# Designing a minibinder for a DUF2147 domain-containing protein

The target is a DUF2147 domain-containing protein from Hyphomicrobiales.

Target sequence: MATPRLAIASISLAFLAVASPARADSIDGKWCSEDGRRIVIDGAMGLWGQAGLRLTGEYLRYTYLFAMPAGEPEAGQRVEMRFRRADQRIAVKIGDGEPKLWQKCPPEVS

Starting minibinder: NNEEVSPETKERAERAIRELLARYARELGPEAERLYNLAKDNLFGGLEGIEDEEEIDKEIRALLAEFEESIKAKIRAQQ

The predicted pose of the binder on its target:
């Protein structure tokens, strides 16, 4: 009996997330829109929505870029998020739309 | 006092971004121009409001190091 060898495909997961420490003045964090949208950004890793759909975005300290996930009205459009130090919000531009401001998600209160 | 990044610091940072991208220009191809604008917008947007020049220098160095690592990772993923 021949065993199949799937030896070739293993190269693509070389993105060891460089462990980035949480930064007070970066785009890392939990961000909420006024209309109920949510993202958690931790370096290149993002968790979209309440269900926490895993994204890998283009991360640079103050910006995060990704494609809108399936299931959203804007699915497939480019999302550009930019941290704004002056007001501690992010500006979120979807496709060619006007940027909207998101803020830090409120903490959970018990 | 002026709370914006000094023109000298801005020029130095822009030059550093260009030099970094030049080292990877063959691998990046057309992406180099997009990445230059991304890094420039990131740097100057993210530095807005920082008053301390030493803190500005630290942020520039940290961003450039992160930018180079992201470029290397992008190149490795393409190959």
């Amino acid at each position: 009996m021949a065993t199949p060898r799937l030896a070739i495909a293993s190269i693509s997961l070389a993105f060891l997330a460089v462990a980035s420490p949480a930064r007070a003045d970066s785009i890392d964090g939990k961000w909420c829109s006024e209309d109920g949208r949510r993202i958690v950004i931790d370096g290149a890793m993002g968790l979209w929505g309440q269900a926490g759909l895993r994204l890998t975005g283009e991360y640079l300290r103050y910006t995060y870029l990704f494609a809108m996930p399936a299931g959203e009205p804007e699915a497939g459009q480019r999302v550009e998020m930019r941290f704004r130090r002056a007001d501690q919000r992010i500006a979120v531009k979807i496709g060619d739309g006007e940027p909207k401001l998101w803020q830090k998600c409120p903490p959970e209160v018990s | 006092n002026n709370e914006e990044v000094s023109p000298e610091t801005k020029e130095r940072a822009e030059r550093a971004i260009r030099e970094l991208l030049a080292r990877y220009a063959r691998e990046l191809g057309p992406e180099a121009e997009r990445l230059y604008n991304l890094a420039k917008d990131n740097l100057f947007g993210g530095l807005e409001g920082i008053e301390d020049e030493e803190e500005i220098d630290k942020e520039i160095r940290a961003l450039l190091a992160e930018f180079e690592e992201s470029i290397k990772a992008k190149i490795r993923a393409q190959q």

Every structure and every effect on binding described here is a computed estimate, and none was measured.

## Helix 2 and the target's strands

The first variant combined N42H and E48D, and it ranked far worse than the starting design. The binder's N42, on helix 2, had hydrogen-bonded to target T63 and to the backbone of target L60 and Y62, while packing against all of them. Its E48, in a loop, only grazed target R85. The variant could not be placed reliably on the target. A histidine ring may not fit where the small amide did, though the two replacements were not tested separately.

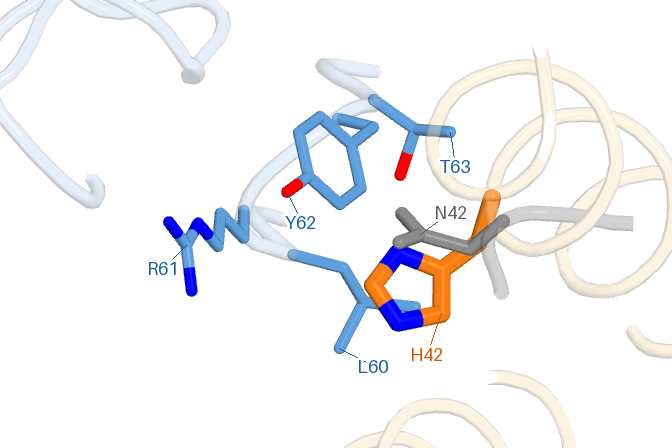
The binder's N42H beside target L60, R61, Y62 and T63, with the old side chain in gray, the new one in orange and the target's residues in blue. Each close-up shows one of several predicted models, with close polar atoms joined by dashes; some don't hold up in repeat predictions, and the text doesn't count them.

With L38F and L43F, both on helix 2, predicted affinity rose. The binder's L38 had packed only against target L65, whereas F38 spread across target E58, Y59, L60, T63 and L65. A broad aromatic ring plausibly covers this strand surface better than leucine, and position 43 made no lasting contact with either side chain. Nearby, the binder's N42 lost its hydrogen bonds to target L60 and T63, while its E59 and A62 reached target R23. This variant became the incumbent, the design on which further replacements were made and against which they were judged.

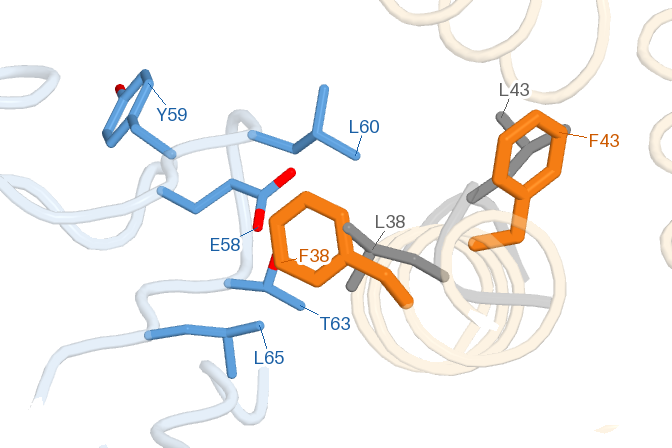
The binder's L38F and L43F, with target E58, Y59, L60, T63 and L65.

## Helix 3 and its surroundings

Pairing L35H with E66W gave a design that ranked far lower, and it was set aside. The binder's L35 had only brushed target E58, but its E66, on helix 3, formed salt bridges with target R23 and R61. No convincing complex emerged. Trading a carboxylate for a bulky, neutral indole between arginines is the likelier cause, although L35H may have contributed.

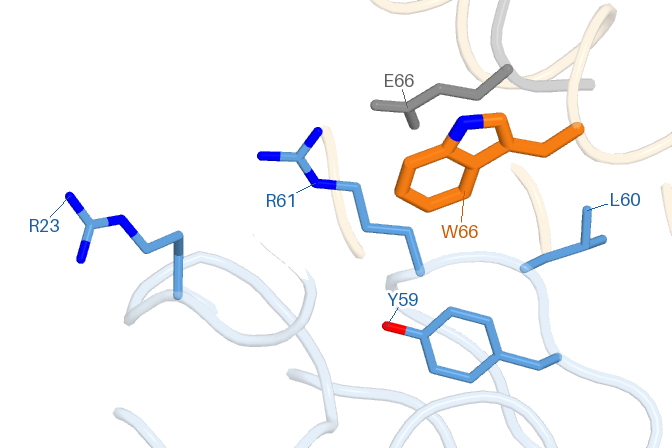
The binder's E66W, with target R23, Y59, L60 and R61.

A62E ranked about level with the incumbent and was not kept. The binder's A62 had rested against target R23, and the glutamate instead formed a salt bridge with target R61. Meanwhile, the binder's E59 and E66 both lost their salt bridges to target R23, so the gain may simply have been cancelled out.

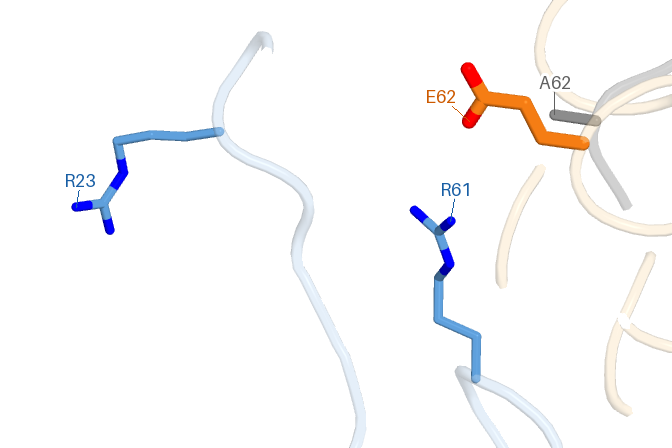
The binder's A62E, with target R23 and R61.

The variant carrying N2R and N42L was predicted to bind far more weakly. The binder's N2 had no stable contact with the target, which points to position 42. Leucine is close to asparagine in size but cannot reproduce its hydrogen bond to the backbone of target Y62. As with histidine there, the prediction found no dependable binding position.

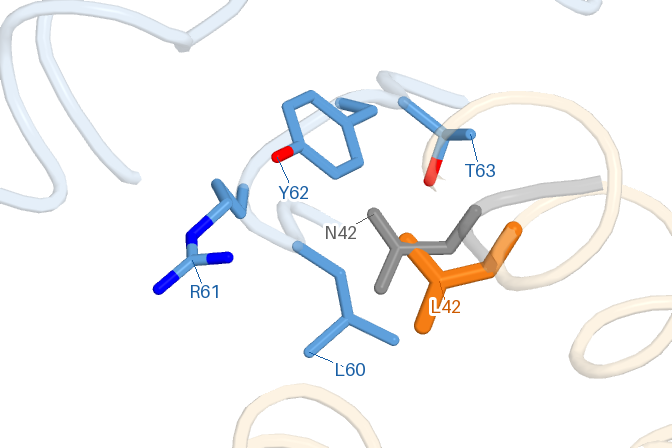
The binder's N42L, with target L60, R61, Y62 and T63.

E59L, on its own, ranked far below the incumbent. The binder's E59, on helix 3, had formed salt bridges with target R23 and R85 and a hydrogen bond with target Y62. Leucine merely skimmed target D25, R61, Y62 and R85, and the binder shifted, with its F38 losing target Y59 and its N42 losing target L60. The carboxylate appears to help hold the whole binder in register.

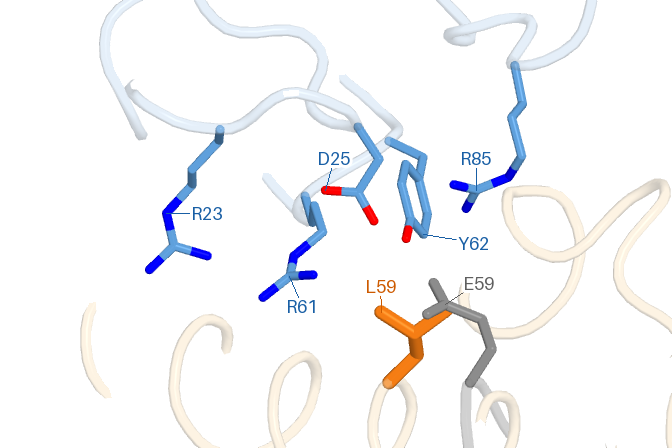
The binder's E59L, with target R23, D25, R61, Y62 and R85.

Predicted affinity fell sharply with E59K and E66Q, and no trustworthy complex was found. Together these replacements removed the binder's salt bridges to target R23, R61 and R85. Lysine would also bring positive charge toward the arginines, while glutamine keeps the shape of glutamate without its charge. Either could have been damaging.

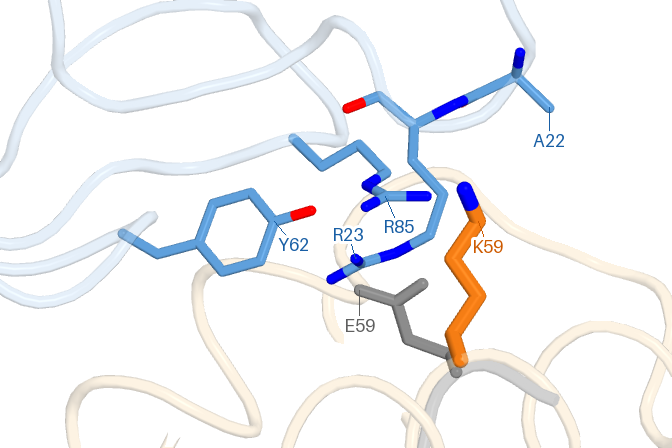
The binder's E59K, laid onto the earlier design's pose, with target A22, R23, Y62 and R85.

G45N together with E59S ranked lower. On helix 2, the binder's G45 had lain just within reach of target Y62, F83 and R85, and asparagine now packed against Y62. The short S59 made no lasting contact, and the binder's A62 and E66 also let go of target R23. Given the result for E59L, the missing glutamate probably outweighed anything gained at position 45.

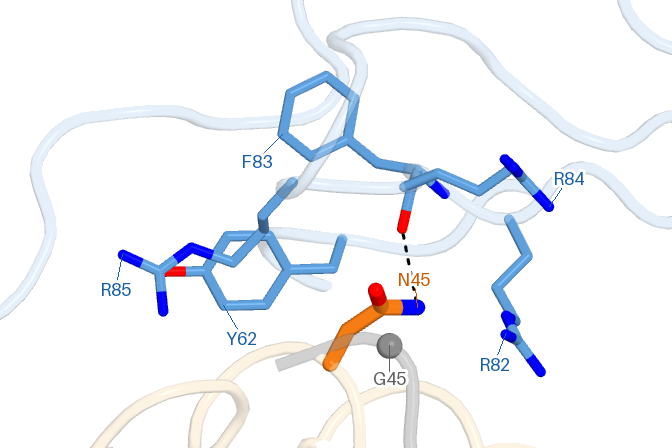
The binder's G45N, with target Y62, R82, F83, R84 and R85.

A variant with N1F and K74L was predicted to bind more weakly. The binder's first residue, previously free of the target, now lay against target R82, A91 and P99. On helix 3, however, K74 gave up its salt bridge to target E58, and leucine supplied no steady contact in return. Packing by a probably flexible chain end may be poor compensation for that charge pair.

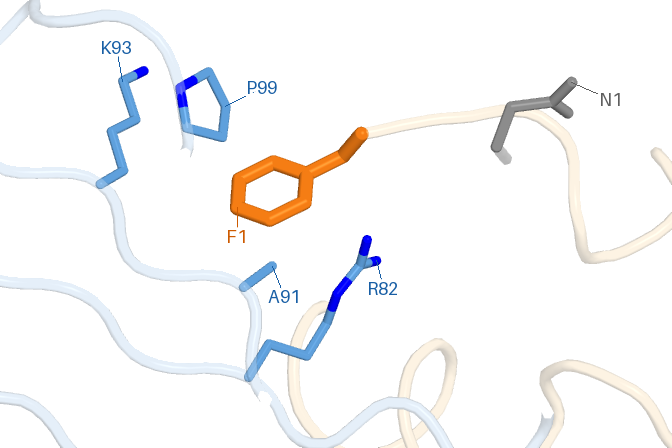
The binder's N1F, with the old binder laid onto the new pose, near target R82, A91, K93 and P99.

Combining E66M and K74E ranked far worse and left the binder without a well-defined position. Methionine could not keep the salt bridges from the binder's E66 to target R23 and R61, and glutamate at position 74 would face target E58 with a like charge. Both plausibly hurt, but their shares are unknown. The incumbent was still the L38F and L43F design.

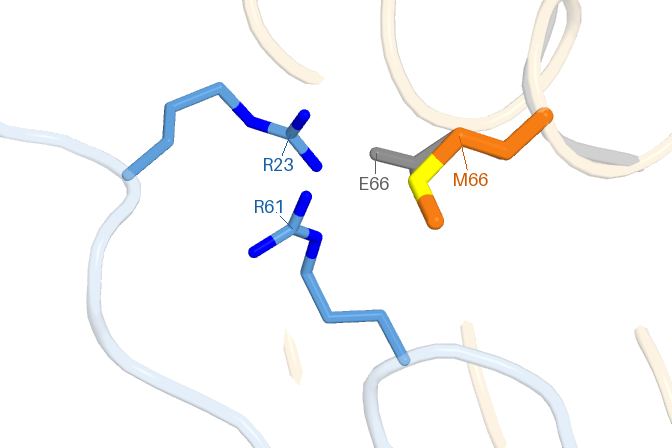
The binder's E66M, laid onto the earlier design's pose, with target R23 and R61.

## Helix 2 and the loop that follows it

G46D lowered predicted affinity. The binder's G46 had hydrogen-bonded through its backbone to target R85. An aspartate might seem a natural partner for that arginine, but it packed against target Y62 instead and the backbone bond disappeared. The binder moved, and its N42 lost both its packing on target L60 and its bond to the backbone of target Y62. Glycine's lack of a side chain may be what permits the close approach here.

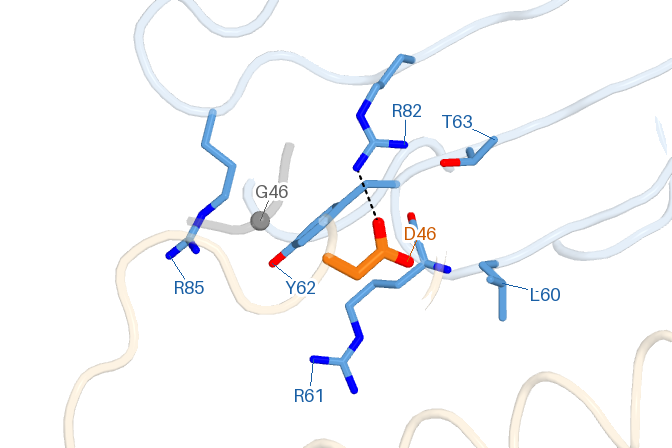
The binder's G46D, with target L60, R61, Y62, T63, R82 and R85.

The A39M and F44P variant ranked much lower. Methionine packed against target L60, which the binder's A39 had hardly reached, and position 44 had no steady contact before or after. The binder settled differently, gaining backbone hydrogen bonds to target R82 and R85 but loosening the hold of its F38 and N42. Proline may have distorted helix 2, or methionine may have crowded its neighbours.

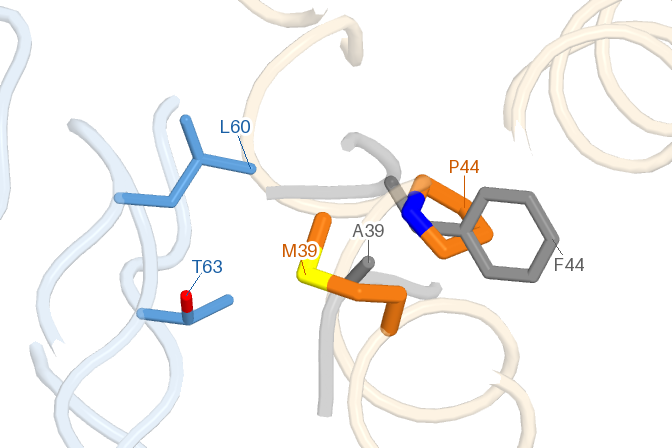
The binder's A39M and F44P, with the old binder laid onto the new pose, near target L60 and T63.

N42S alone was predicted to bind much more weakly. Serine hydrogen-bonded to the backbone of target L60 and Y62 and packed against target L60 and T63, but lacked asparagine's packing on Y62. That modest difference does not fully explain so large a drop. Taken with the histidine and leucine variants, it suggests that the site needs both the shape and the polarity of asparagine.

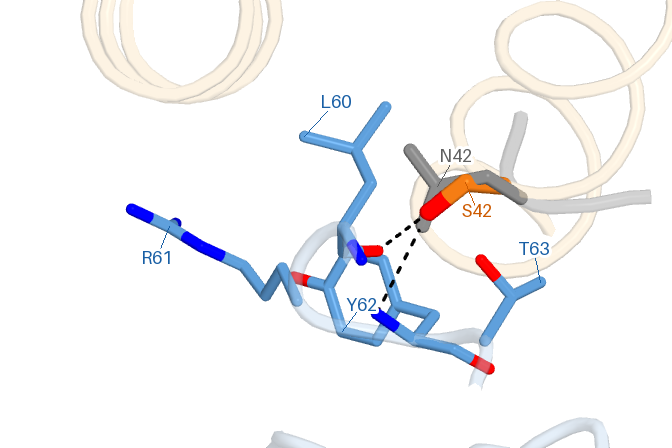
The binder's N42S, with target L60, R61, Y62 and T63.

With L35N and E48T, the design ranked below the incumbent. The binder's position 35 lost its faint touch on target E58. Its E48 had been at the fringe of target R84, R85 and A86, and threonine stayed only near R85. These marginal contacts explain little, though losing a helix-favoring leucine, or a negative charge near arginines, could have mattered.

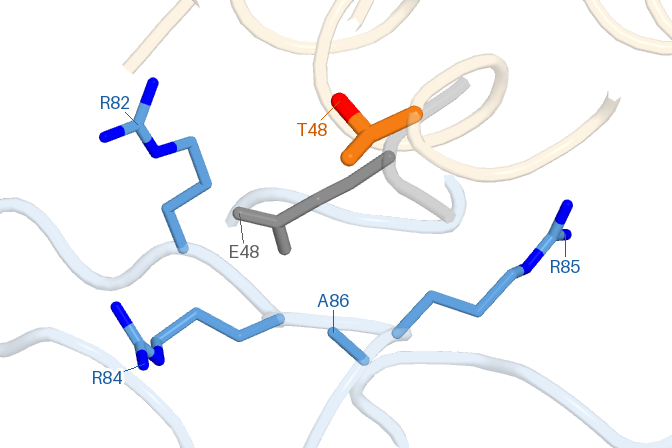
The binder's E48T, with target R82, R84, R85 and A86.

## Both helices around target L60 to L65

E4R with A62R ranked higher and became the incumbent. The binder's position 4 had no stable target contact in either form. Where its A62 had touched target R23, R62 packed against target R61 and hydrogen-bonded to target Y62. The binder's L63 also gained packing on target R61, while its E66 lost the salt bridge to target R23.

The new arginine sat close to the like charges of target R23, R61 and R85, so charge alone would have argued against it. Its long side chain and hydrogen bond may have outweighed the repulsion, although a contribution from E4R cannot be excluded.

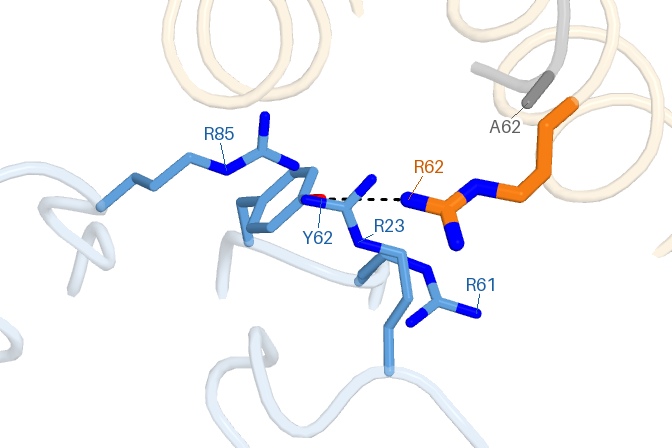
The binder's A62R, with target R23, R61, Y62 and R85.

Predicted affinity fell when F38L and R62M were applied to this new incumbent. The binder's L38 kept most of the ring's contacts but did not reach target Y59. Its M62 still packed against target R61 and removed the charge repulsion, but made no hydrogen bond to target Y62. The result fits a role for the ring, the hydrogen bond or both.

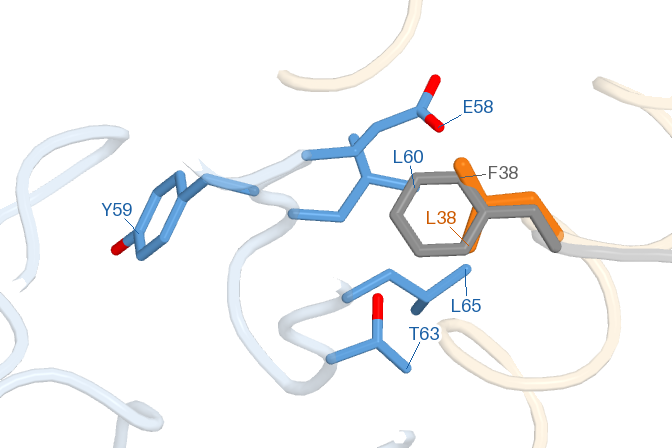
The binder's F38L, with target E58, Y59, L60, T63 and L65.

F38E also ranked worse, this time with no second replacement involved. Of the surface that the binder's F38 had covered, glutamate packed only against target L65, and it brought a negative charge close to target E58. Lost packing and repulsion probably both counted, supporting a large, uncharged side chain here.

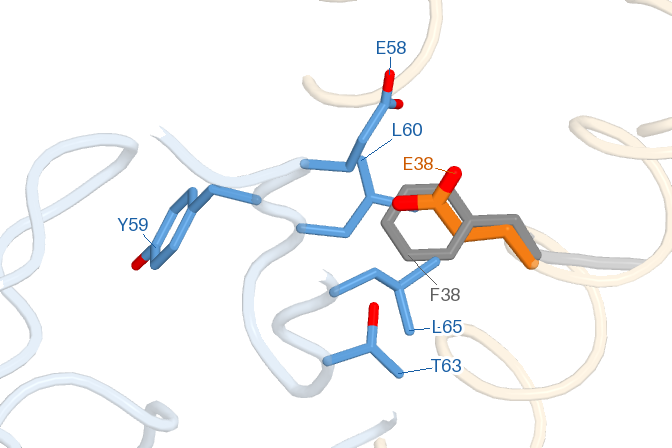
The binder's F38E, with target E58, Y59, L60, T63 and L65.

G45A was predicted to bind more tightly and took over as the incumbent. The binder's G45 had made only glancing contact with target Y62 and R85, while alanine packed against target Y62 and R82. A methyl group seems to fill a small gap, and alanine generally stabilizes a helix better than glycine. Asparagine had reached Y62 too, but its effect could not be separated from that of E59S.

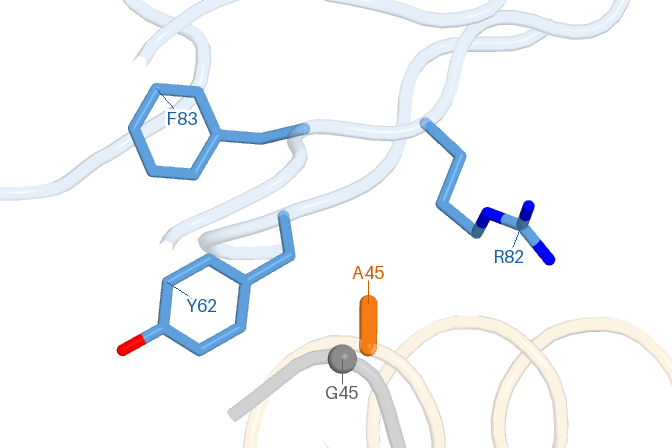
The binder's G45A, with target Y62, R82 and F83.

Adding E3K and E59K made predicted affinity fall steeply, and the incumbent stayed. The binder's E3 had no lasting target contact, whereas its E59 had hydrogen-bonded to target Y62 and paired with target R85. Once again, a variant with lysine at position 59 yielded no reliable complex, consistent with a need for negative charge there.

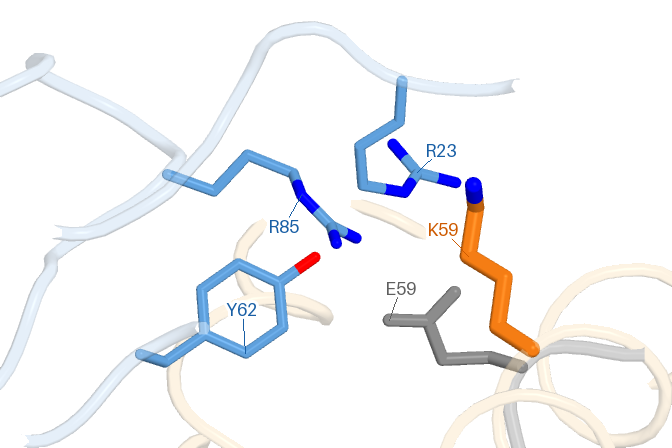
The binder's E59K, laid onto the earlier design's pose, with target R23, Y62 and R85.

## The interface as a whole

The best design carried E4R, L38F, L43F, G45A and A62R. It ranked far better than the starting design, and its interface was predicted with confidence.

Final minibinder: NNERVSPETKERAERAIRELLARYARELGPEAERLYNFAKDNFFAGLEGIEDEEEIDKEIRRLLAEFEESIKAKIRAQQ

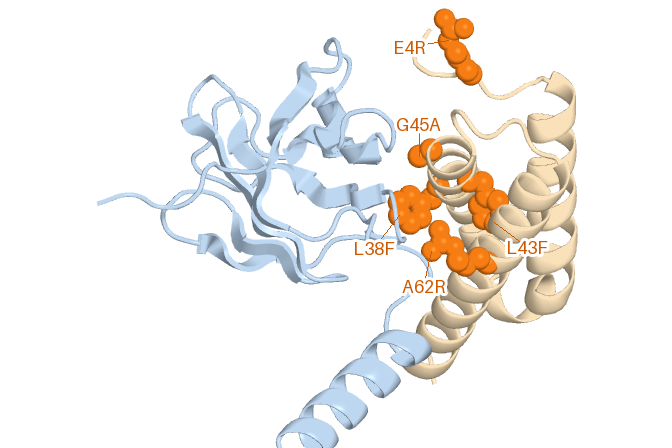
The whole final complex, with the target in pale blue, the binder in pale orange and the side chains that differ from the start as orange spheres.

On the binder's helix 2, the predictions favor an aromatic ring at position 38, lying across target E58, Y59, L60, T63 and L65. They favor asparagine at 42, which in the final model bonded to the backbone of target R61 and Y62. Alanine suits position 45, against target Y62 and R82, and glycine suits 46, beside target R85.

On helix 3, they favor glutamate at 59 for target Y62 and R85. With less certainty, since these were tested in paired replacements, they favor glutamate at 66 for target R61, lysine at 74 for target E58, and arginine at 62 for its packing and hydrogen bond. The binder's R34 also paired with target E58, its L63 packed against target R61 and Y62, and its F67 against target L60, but none of these was varied.

The predictions argue against replacing the binder's N42 or E59, putting an acid at 38 or 46, and probably against proline within helix 2. They favor added packing that leaves the central polar contacts in place, since new contacts that came with a shifted binder went with weaker predicted binding.